# A nanobody against an XRE-family transcriptional regulator

Our target was a Sphingobacteriaceae transcriptional regulator with an XRE-family helix-turn-helix domain. The site combined a helix near the start of the chain with the tail at its end.

The target sequence: MKIVYQSTYQLIGNNIKRLRKEQGLSQEELANRCERIDRSKISDIENAKEDFMLSTLLEVCAALDQELSVVCSLPSPKATHE

The starting nanobody: EVQLVESGGGLVQPGGSLRLSCTASGMISDLYVMGWYRQAPGNQRELAATIDSFGSIKYADSVKGRFTISRDKNTVYLQMNSLKPEDTAVYYCHLWFLLPSGDYEDYWGQGTQVTVSS

Numbering ran sequentially along each chain, without an antibody scheme. Every structure and binding outcome here was predicted, and none was measured.

Initially, the binder's Leu31 and Leu98 rested against the target helix around Leu11. Its Val33, Phe54, Trp96 and Tyr104 gathered around the target's nonpolar Leu74, Pro75 and Pro77, while its framework hydrogen-bonded to the tail beyond. Each round made substitutions in the baseline, the best binder so far.

## Round 1: Ser101 to Leu

With Ser101 changed to Leu in CDR3, computed binding went down. Serine had only grazed target Gln10, and the variant could not be placed reliably. A larger, greasy side chain may have suited this polar edge poorly.

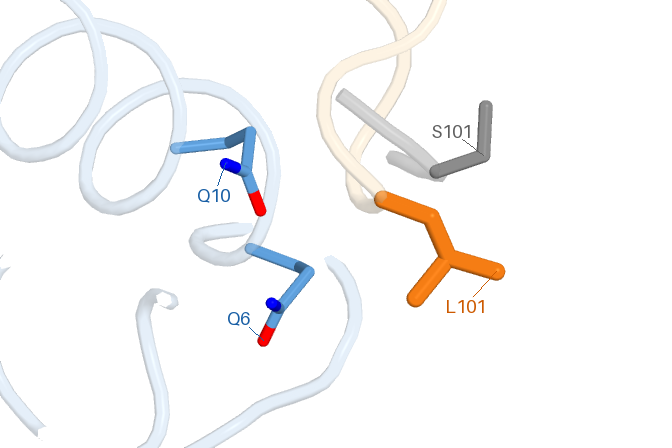
Ser101 to Leu, overlaid on the earlier pose, with the old side chain gray, the new one orange, and target Gln6 and Gln10 blue. The close-ups each come from a single predicted structure, whose polar contacts are dashed; the text follows the consensus of the predictions, so the two can differ.

## Round 2: Asp30 to Asn

Changing Asp30 to Asn in CDR1 was predicted to stabilize the complex greatly, and this became the baseline. Neither residue touched the target consistently, although elsewhere binder Gln44 and Lys58 gained packing against target Thr80 and Pro77, respectively. Removing a negative charge may have helped, but no direct contact explained it.

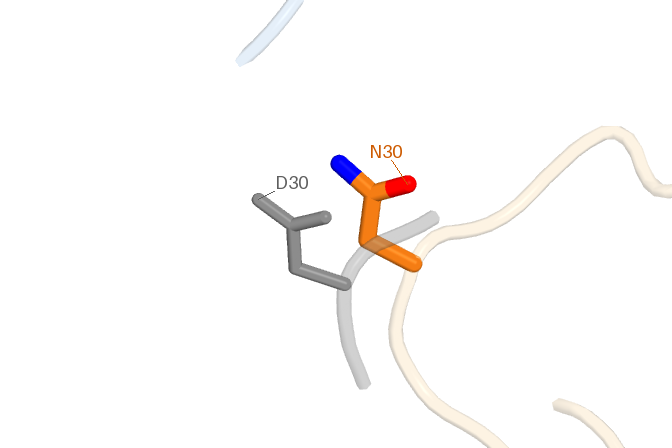
Asp30 to Asn, with no target residue near enough to draw.

## Round 3: Tyr32 to Leu and Trp96 to Leu

Together, Tyr32 to Leu and Trp96 to Leu scored far below the baseline. The CDR1 tyrosine had brushed target Leu74, and the CDR3 tryptophan had lain against target Pro75. Without both rings, no dependable arrangement emerged, and neither substitution could be blamed alone.

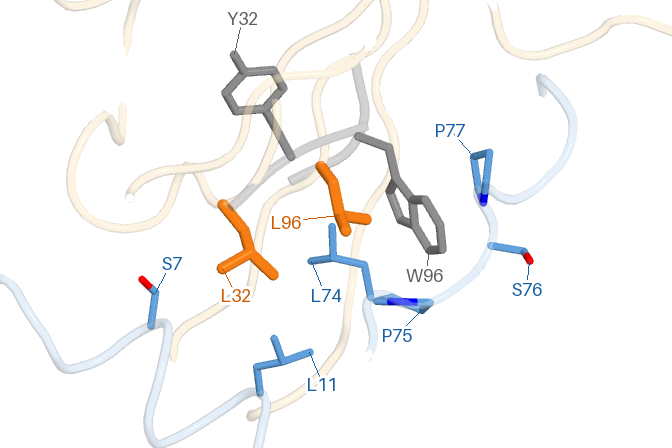
Tyr32 to Leu and Trp96 to Leu, with target Ser7, Leu11 and Leu74 through Pro77.

## Round 4: Asp103 to Thr

Asp103 to Thr left computed binding essentially unchanged. This CDR3 position made no lasting target contact with either side chain, so its charge seemed to matter little here. The baseline kept aspartate.

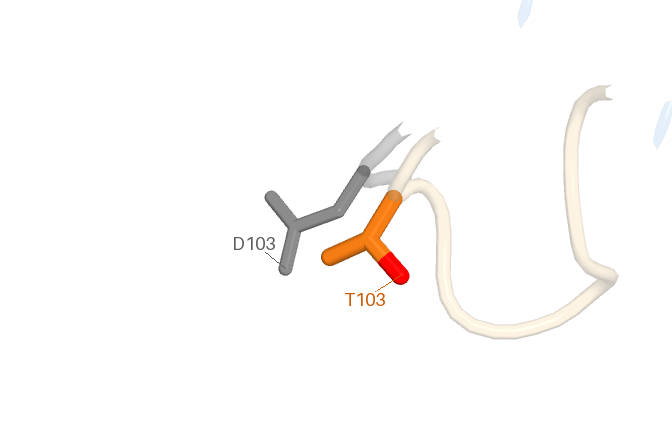
Asp103 to Thr, with no target residue within drawing range.

## Round 5: Lys58 to Glu and Tyr104 to Pro

The variant combining Lys58 to Glu and Tyr104 to Pro was predicted to bind more weakly. In CDR2, glutamate exchanged packing against target Pro77 for a hydrogen bond to Ser76. In CDR3, proline gave up tyrosine's contact with target Pro75. The framework also lost hydrogen bonds to the backbone of target Lys78 and His81, suggesting a looser hold on the tail.

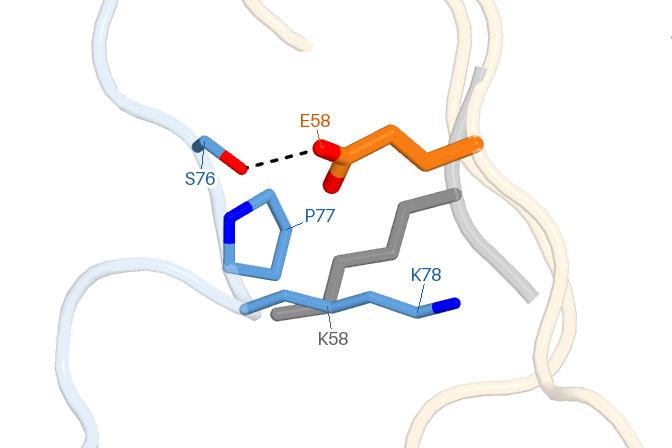
Lys58 to Glu beside target Ser76, Pro77 and Lys78.

## Round 6: Leu99 to Tyr

Computed binding fell sharply when Leu99 went to Tyr in CDR3. The leucine had no regular partner on the target, and the variant had no trustworthy placement, so the contacts left this loss unexplained.

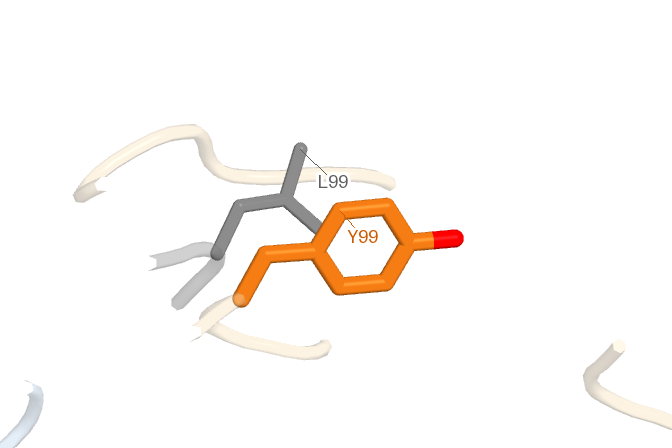
Leu99 to Tyr on the earlier pose, with no target residue close enough to show.

## Round 7: Trp96 to Asp

On its own, Trp96 to Asp was predicted to destabilize the complex severely. Tryptophan had covered target Pro75, whereas the aspartate variant found no convincing fit. A short, charged side chain was probably a poor partner for that nonpolar ring.

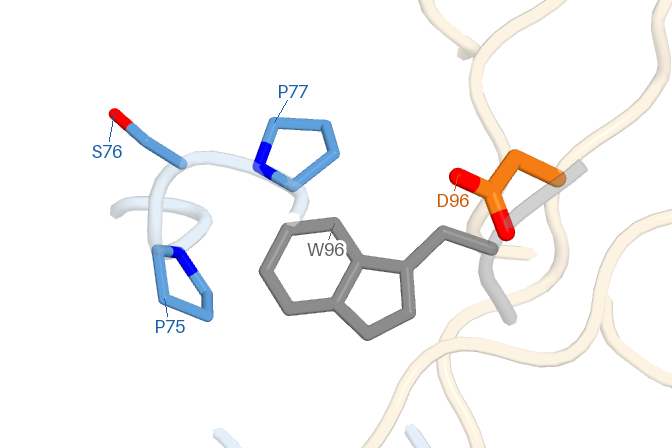
Trp96 to Asp near target Pro75, Ser76 and Pro77.

## Round 8: Phe54 to Tyr, Trp96 to Asp and Ser101 to Asp

Combining Phe54 to Tyr, Trp96 to Asp and Ser101 to Asp was expected to give a much weaker binder. The original residues had met target Leu11 and Leu74, Pro75 and, faintly, Gln10, respectively. The variant's placement was uncertain. Asp96 had been damaging alone and could have accounted for this, leaving its companions' effects unknown.

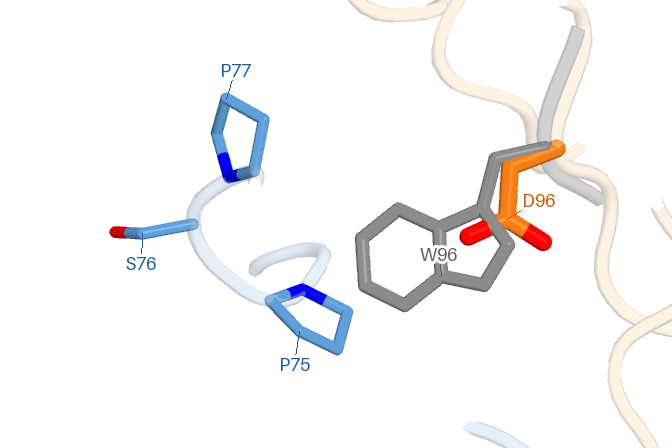
Trp96 to Asp on the earlier pose, with target Pro75, Ser76 and Pro77.

## Round 9: Lys58 to Gln, Trp96 to Leu and Pro100 to Ser

With Lys58 to Gln, Trp96 to Leu and Pro100 to Ser, the nanobody was predicted to bind more tightly, and all three entered the baseline. Gln58 and Leu96 preserved the packing against target Pro77 and Pro75, respectively. In CDR3, Ser100 made a backbone hydrogen bond to target Gln10, which proline had only skimmed.

Replacing proline may have freed the loop, though no substitution was isolated. Position 96 evidently did not need an aromatic ring, which cast suspicion on Tyr32 to Leu in round 3.

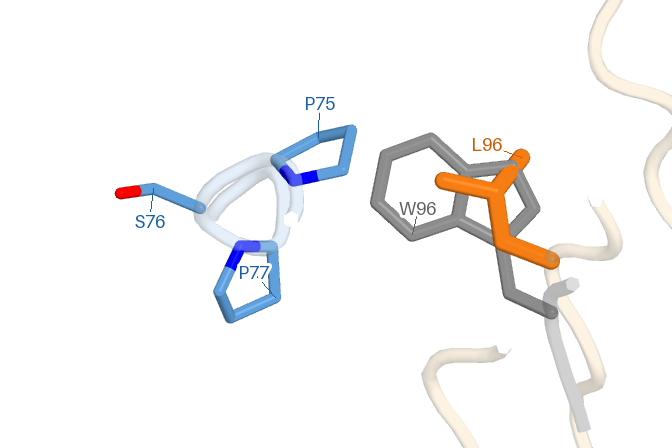
Trp96 to Leu alongside target Pro75, Ser76 and Pro77.

## Round 10: Leu31 to Asn, Leu98 to Ile and Tyr104 to Pro

Leu31 to Asn, Leu98 to Ile and Tyr104 to Pro together sent computed binding steeply down. Both leucines had touched target Leu11, and the tyrosine had met target Pro75. No clear binding mode remained, perhaps because polarity in CDR1 and altered shapes in CDR3 disturbed the helix and tail contacts at once.

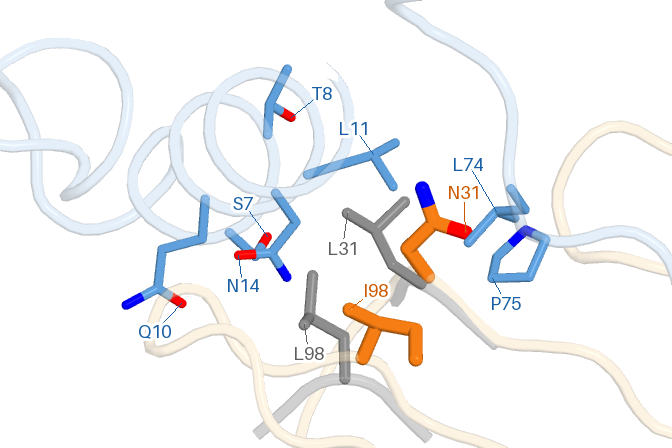
Leu31 to Asn and Leu98 to Ile on the earlier pose, with target residues including Ser7, Leu11 and Pro75.

## Round 11: Asp52 to Phe and Gln58 to Leu

The CDR2 pair Asp52 to Phe and Gln58 to Leu scored below the baseline. Phenylalanine kept aspartate's contact with target Leu74 and also reached Ser7 and Leu11, but Leu58 lost touch with target Pro77. The binder sat differently, so the added packing may have come at the expense of overall fit.

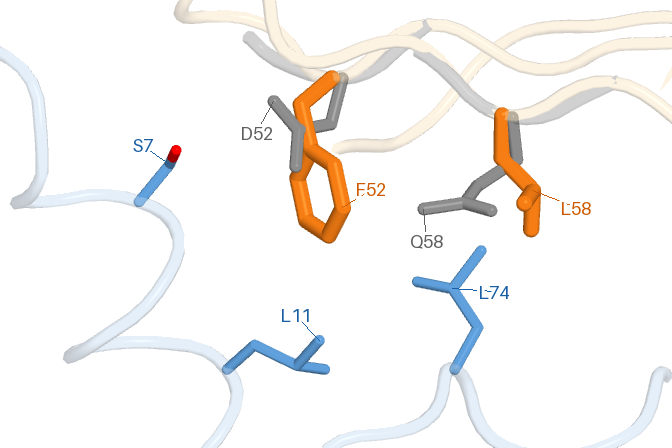
Asp52 to Phe and Gln58 to Leu, with the old binder overlaid on the new pose, and target Ser7, Leu11 and Leu74.

## Round 12: Ser100 to Thr and Gly102 to Leu

A weaker binder was expected from Ser100 to Thr with Gly102 to Leu, both in CDR3. Leu102 retained the backbone hydrogen bond to target Asn14 and added packing against Gln10 and Asn47, while Thr100 lost the bond to target Gln10. Greasy contact with polar residues was perhaps poor compensation.

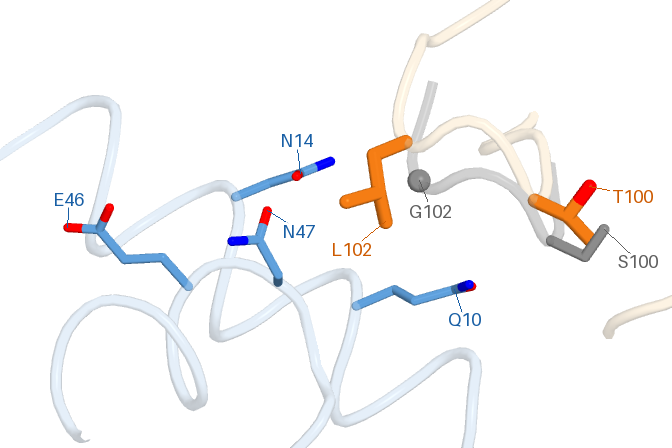
Ser100 to Thr and Gly102 to Leu, with target Gln10, Asn14, Glu46 and Asn47.

## Round 13: Phe97 to Glu and Tyr104 to Val

Computed binding rose sharply with Phe97 to Glu and Tyr104 to Val, and this CDR3 pair joined the baseline. Position 97 had no persistent target contact before or after. Valine only brushed target Arg18 and Pro75, where tyrosine had packed against the proline.

The binder shifted, however. Its Asn30 now hydrogen-bonded to target Ser7 and Gln10, its Leu31 moved from target Ser7 to Gln10, and its Leu47 and Thr50 left target Pro77. The benefit may therefore have come indirectly, through better seating on the helix.

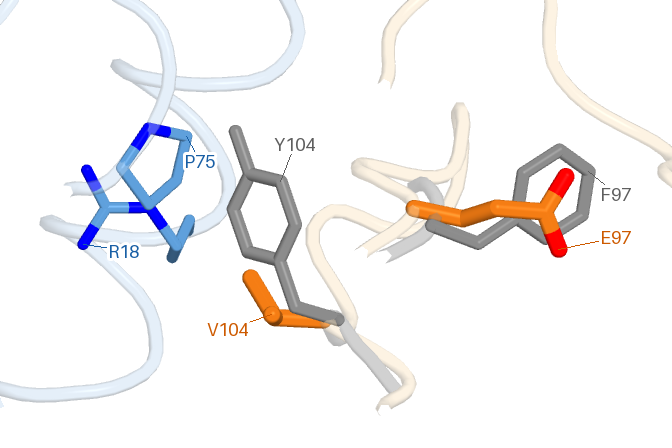
Phe97 to Glu and Tyr104 to Val, with the old binder overlaid on the new pose, and target Arg18 and Pro75.

## Round 14: Val33 to Tyr

After Val33 went to Tyr in CDR1, the nanobody was predicted to bind far more weakly. Valine had nestled against target Leu74 and Pro77, and the variant could not be positioned with confidence. That space was probably too small for tyrosine.

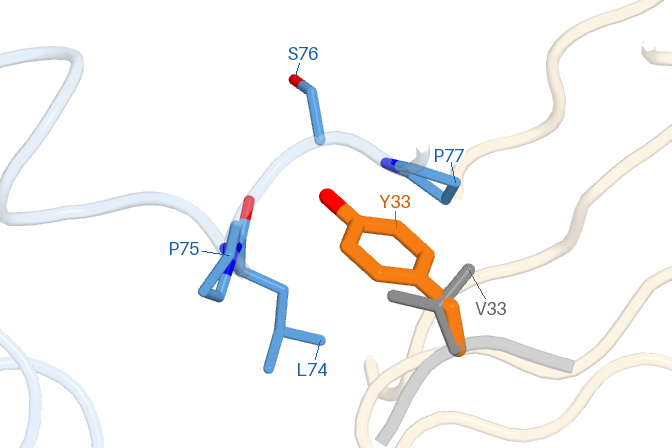
Val33 to Tyr on the earlier pose, with target Leu74 through Pro77.

## Round 15: Leu31 to Ser and Asp52 to Val

Pairing Leu31 to Ser with Asp52 to Val was predicted to destabilize the complex greatly. Leu31 had spanned target Gln10, Leu11 and Asn14, and Asp52 had met target Leu74. No reliable complex emerged. Small, polar serine plausibly left the helix uncovered, although valine may have contributed.

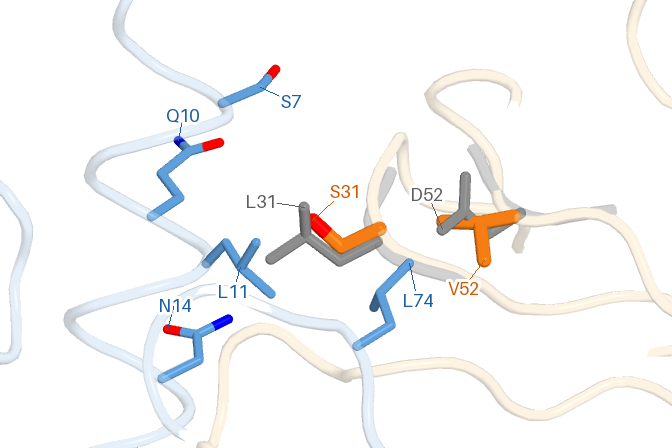
Leu31 to Ser and Asp52 to Val on the earlier pose, with target Ser7, Gln10, Leu11, Asn14 and Leu74.

## Round 16: Leu31 to Tyr, Leu96 to Arg and Ser100 to Ala

The combination of Leu31 to Tyr, Leu96 to Arg and Ser100 to Ala scored far below the baseline. Tyr31 reached the backbone of target Ser7 with a hydrogen bond, but neighbouring Asn30 lost its bonds to the helix. Arg96 traded packing against target Pro75 and Pro77 for a bond to the Ser76 backbone, while Ala100 kept serine's backbone bond to target Lys17. The new bonds apparently could not repay the losses.

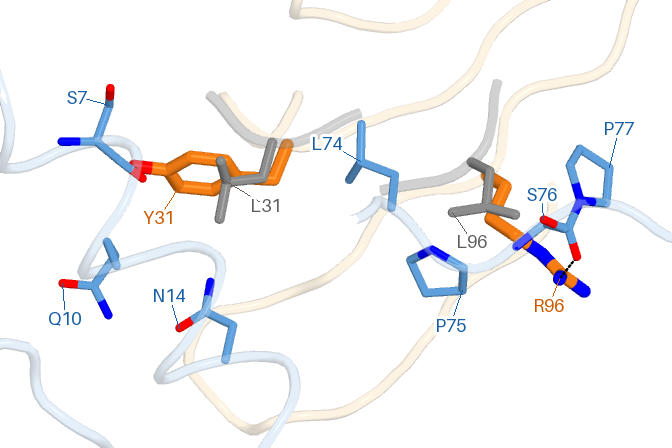
Leu31 to Tyr and Leu96 to Arg, with target Ser7, Gln10, Asn14 and Leu74 through Pro77.

## The resulting design and what the target wanted

The best design came from round 13 and was predicted to bind far more tightly than the start. It carried Asp30 to Asn, Lys58 to Gln, Trp96 to Leu, Phe97 to Glu, Pro100 to Ser and Tyr104 to Val.

Its sequence: EVQLVESGGGLVQPGGSLRLSCTASGMISNLYVMGWYRQAPGNQRELAATIDSFGSIQYADSVKGRFTISRDKNTVYLQMNSLKPEDTAVYYCHLLELLSSGDVEDYWGQGTQVTVSS

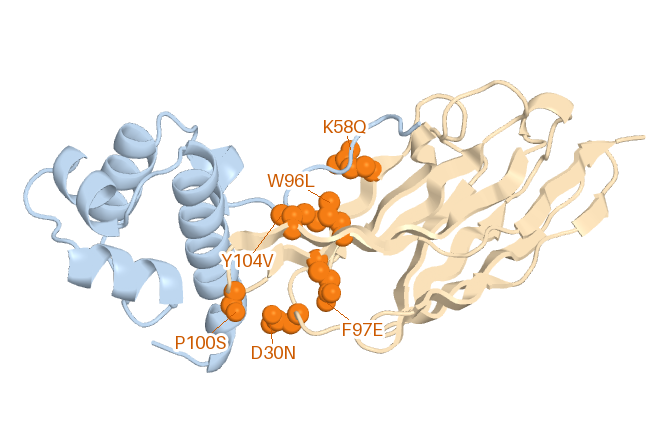
The whole final complex, with the target pale blue, the binder pale orange and the substituted side chains as orange spheres.

The predictions favored a nonpolar centre, with binder Leu31, Val33, Phe54, Leu96 and Leu98 covering target Leu11, Leu74, Pro75 and Pro77. Along the helix they favored polar partners: binder Asn30 for target Ser7 and Gln10, the backbone of binder residues 99 to 101 for target Asn14, Lys17 and Lys21, and binder Asp103 in a salt bridge with that last lysine. The framework's Tyr37, Gln44, Arg45, Leu47 and Trp108 held the target's tail from Lys78 to His81, partly through its backbone.

Single substitutions argued against tyrosine at binder positions 33 and 99, aspartate at 96 and leucine at 101. Combined substitutions argued, less decisively, against replacing Leu31 or Asp52, and against arginine at 96 or proline at 104. Overall, the predictions favored modest nonpolar side chains against the target's prolines, with the hydrogen bonds to both helix and tail left intact.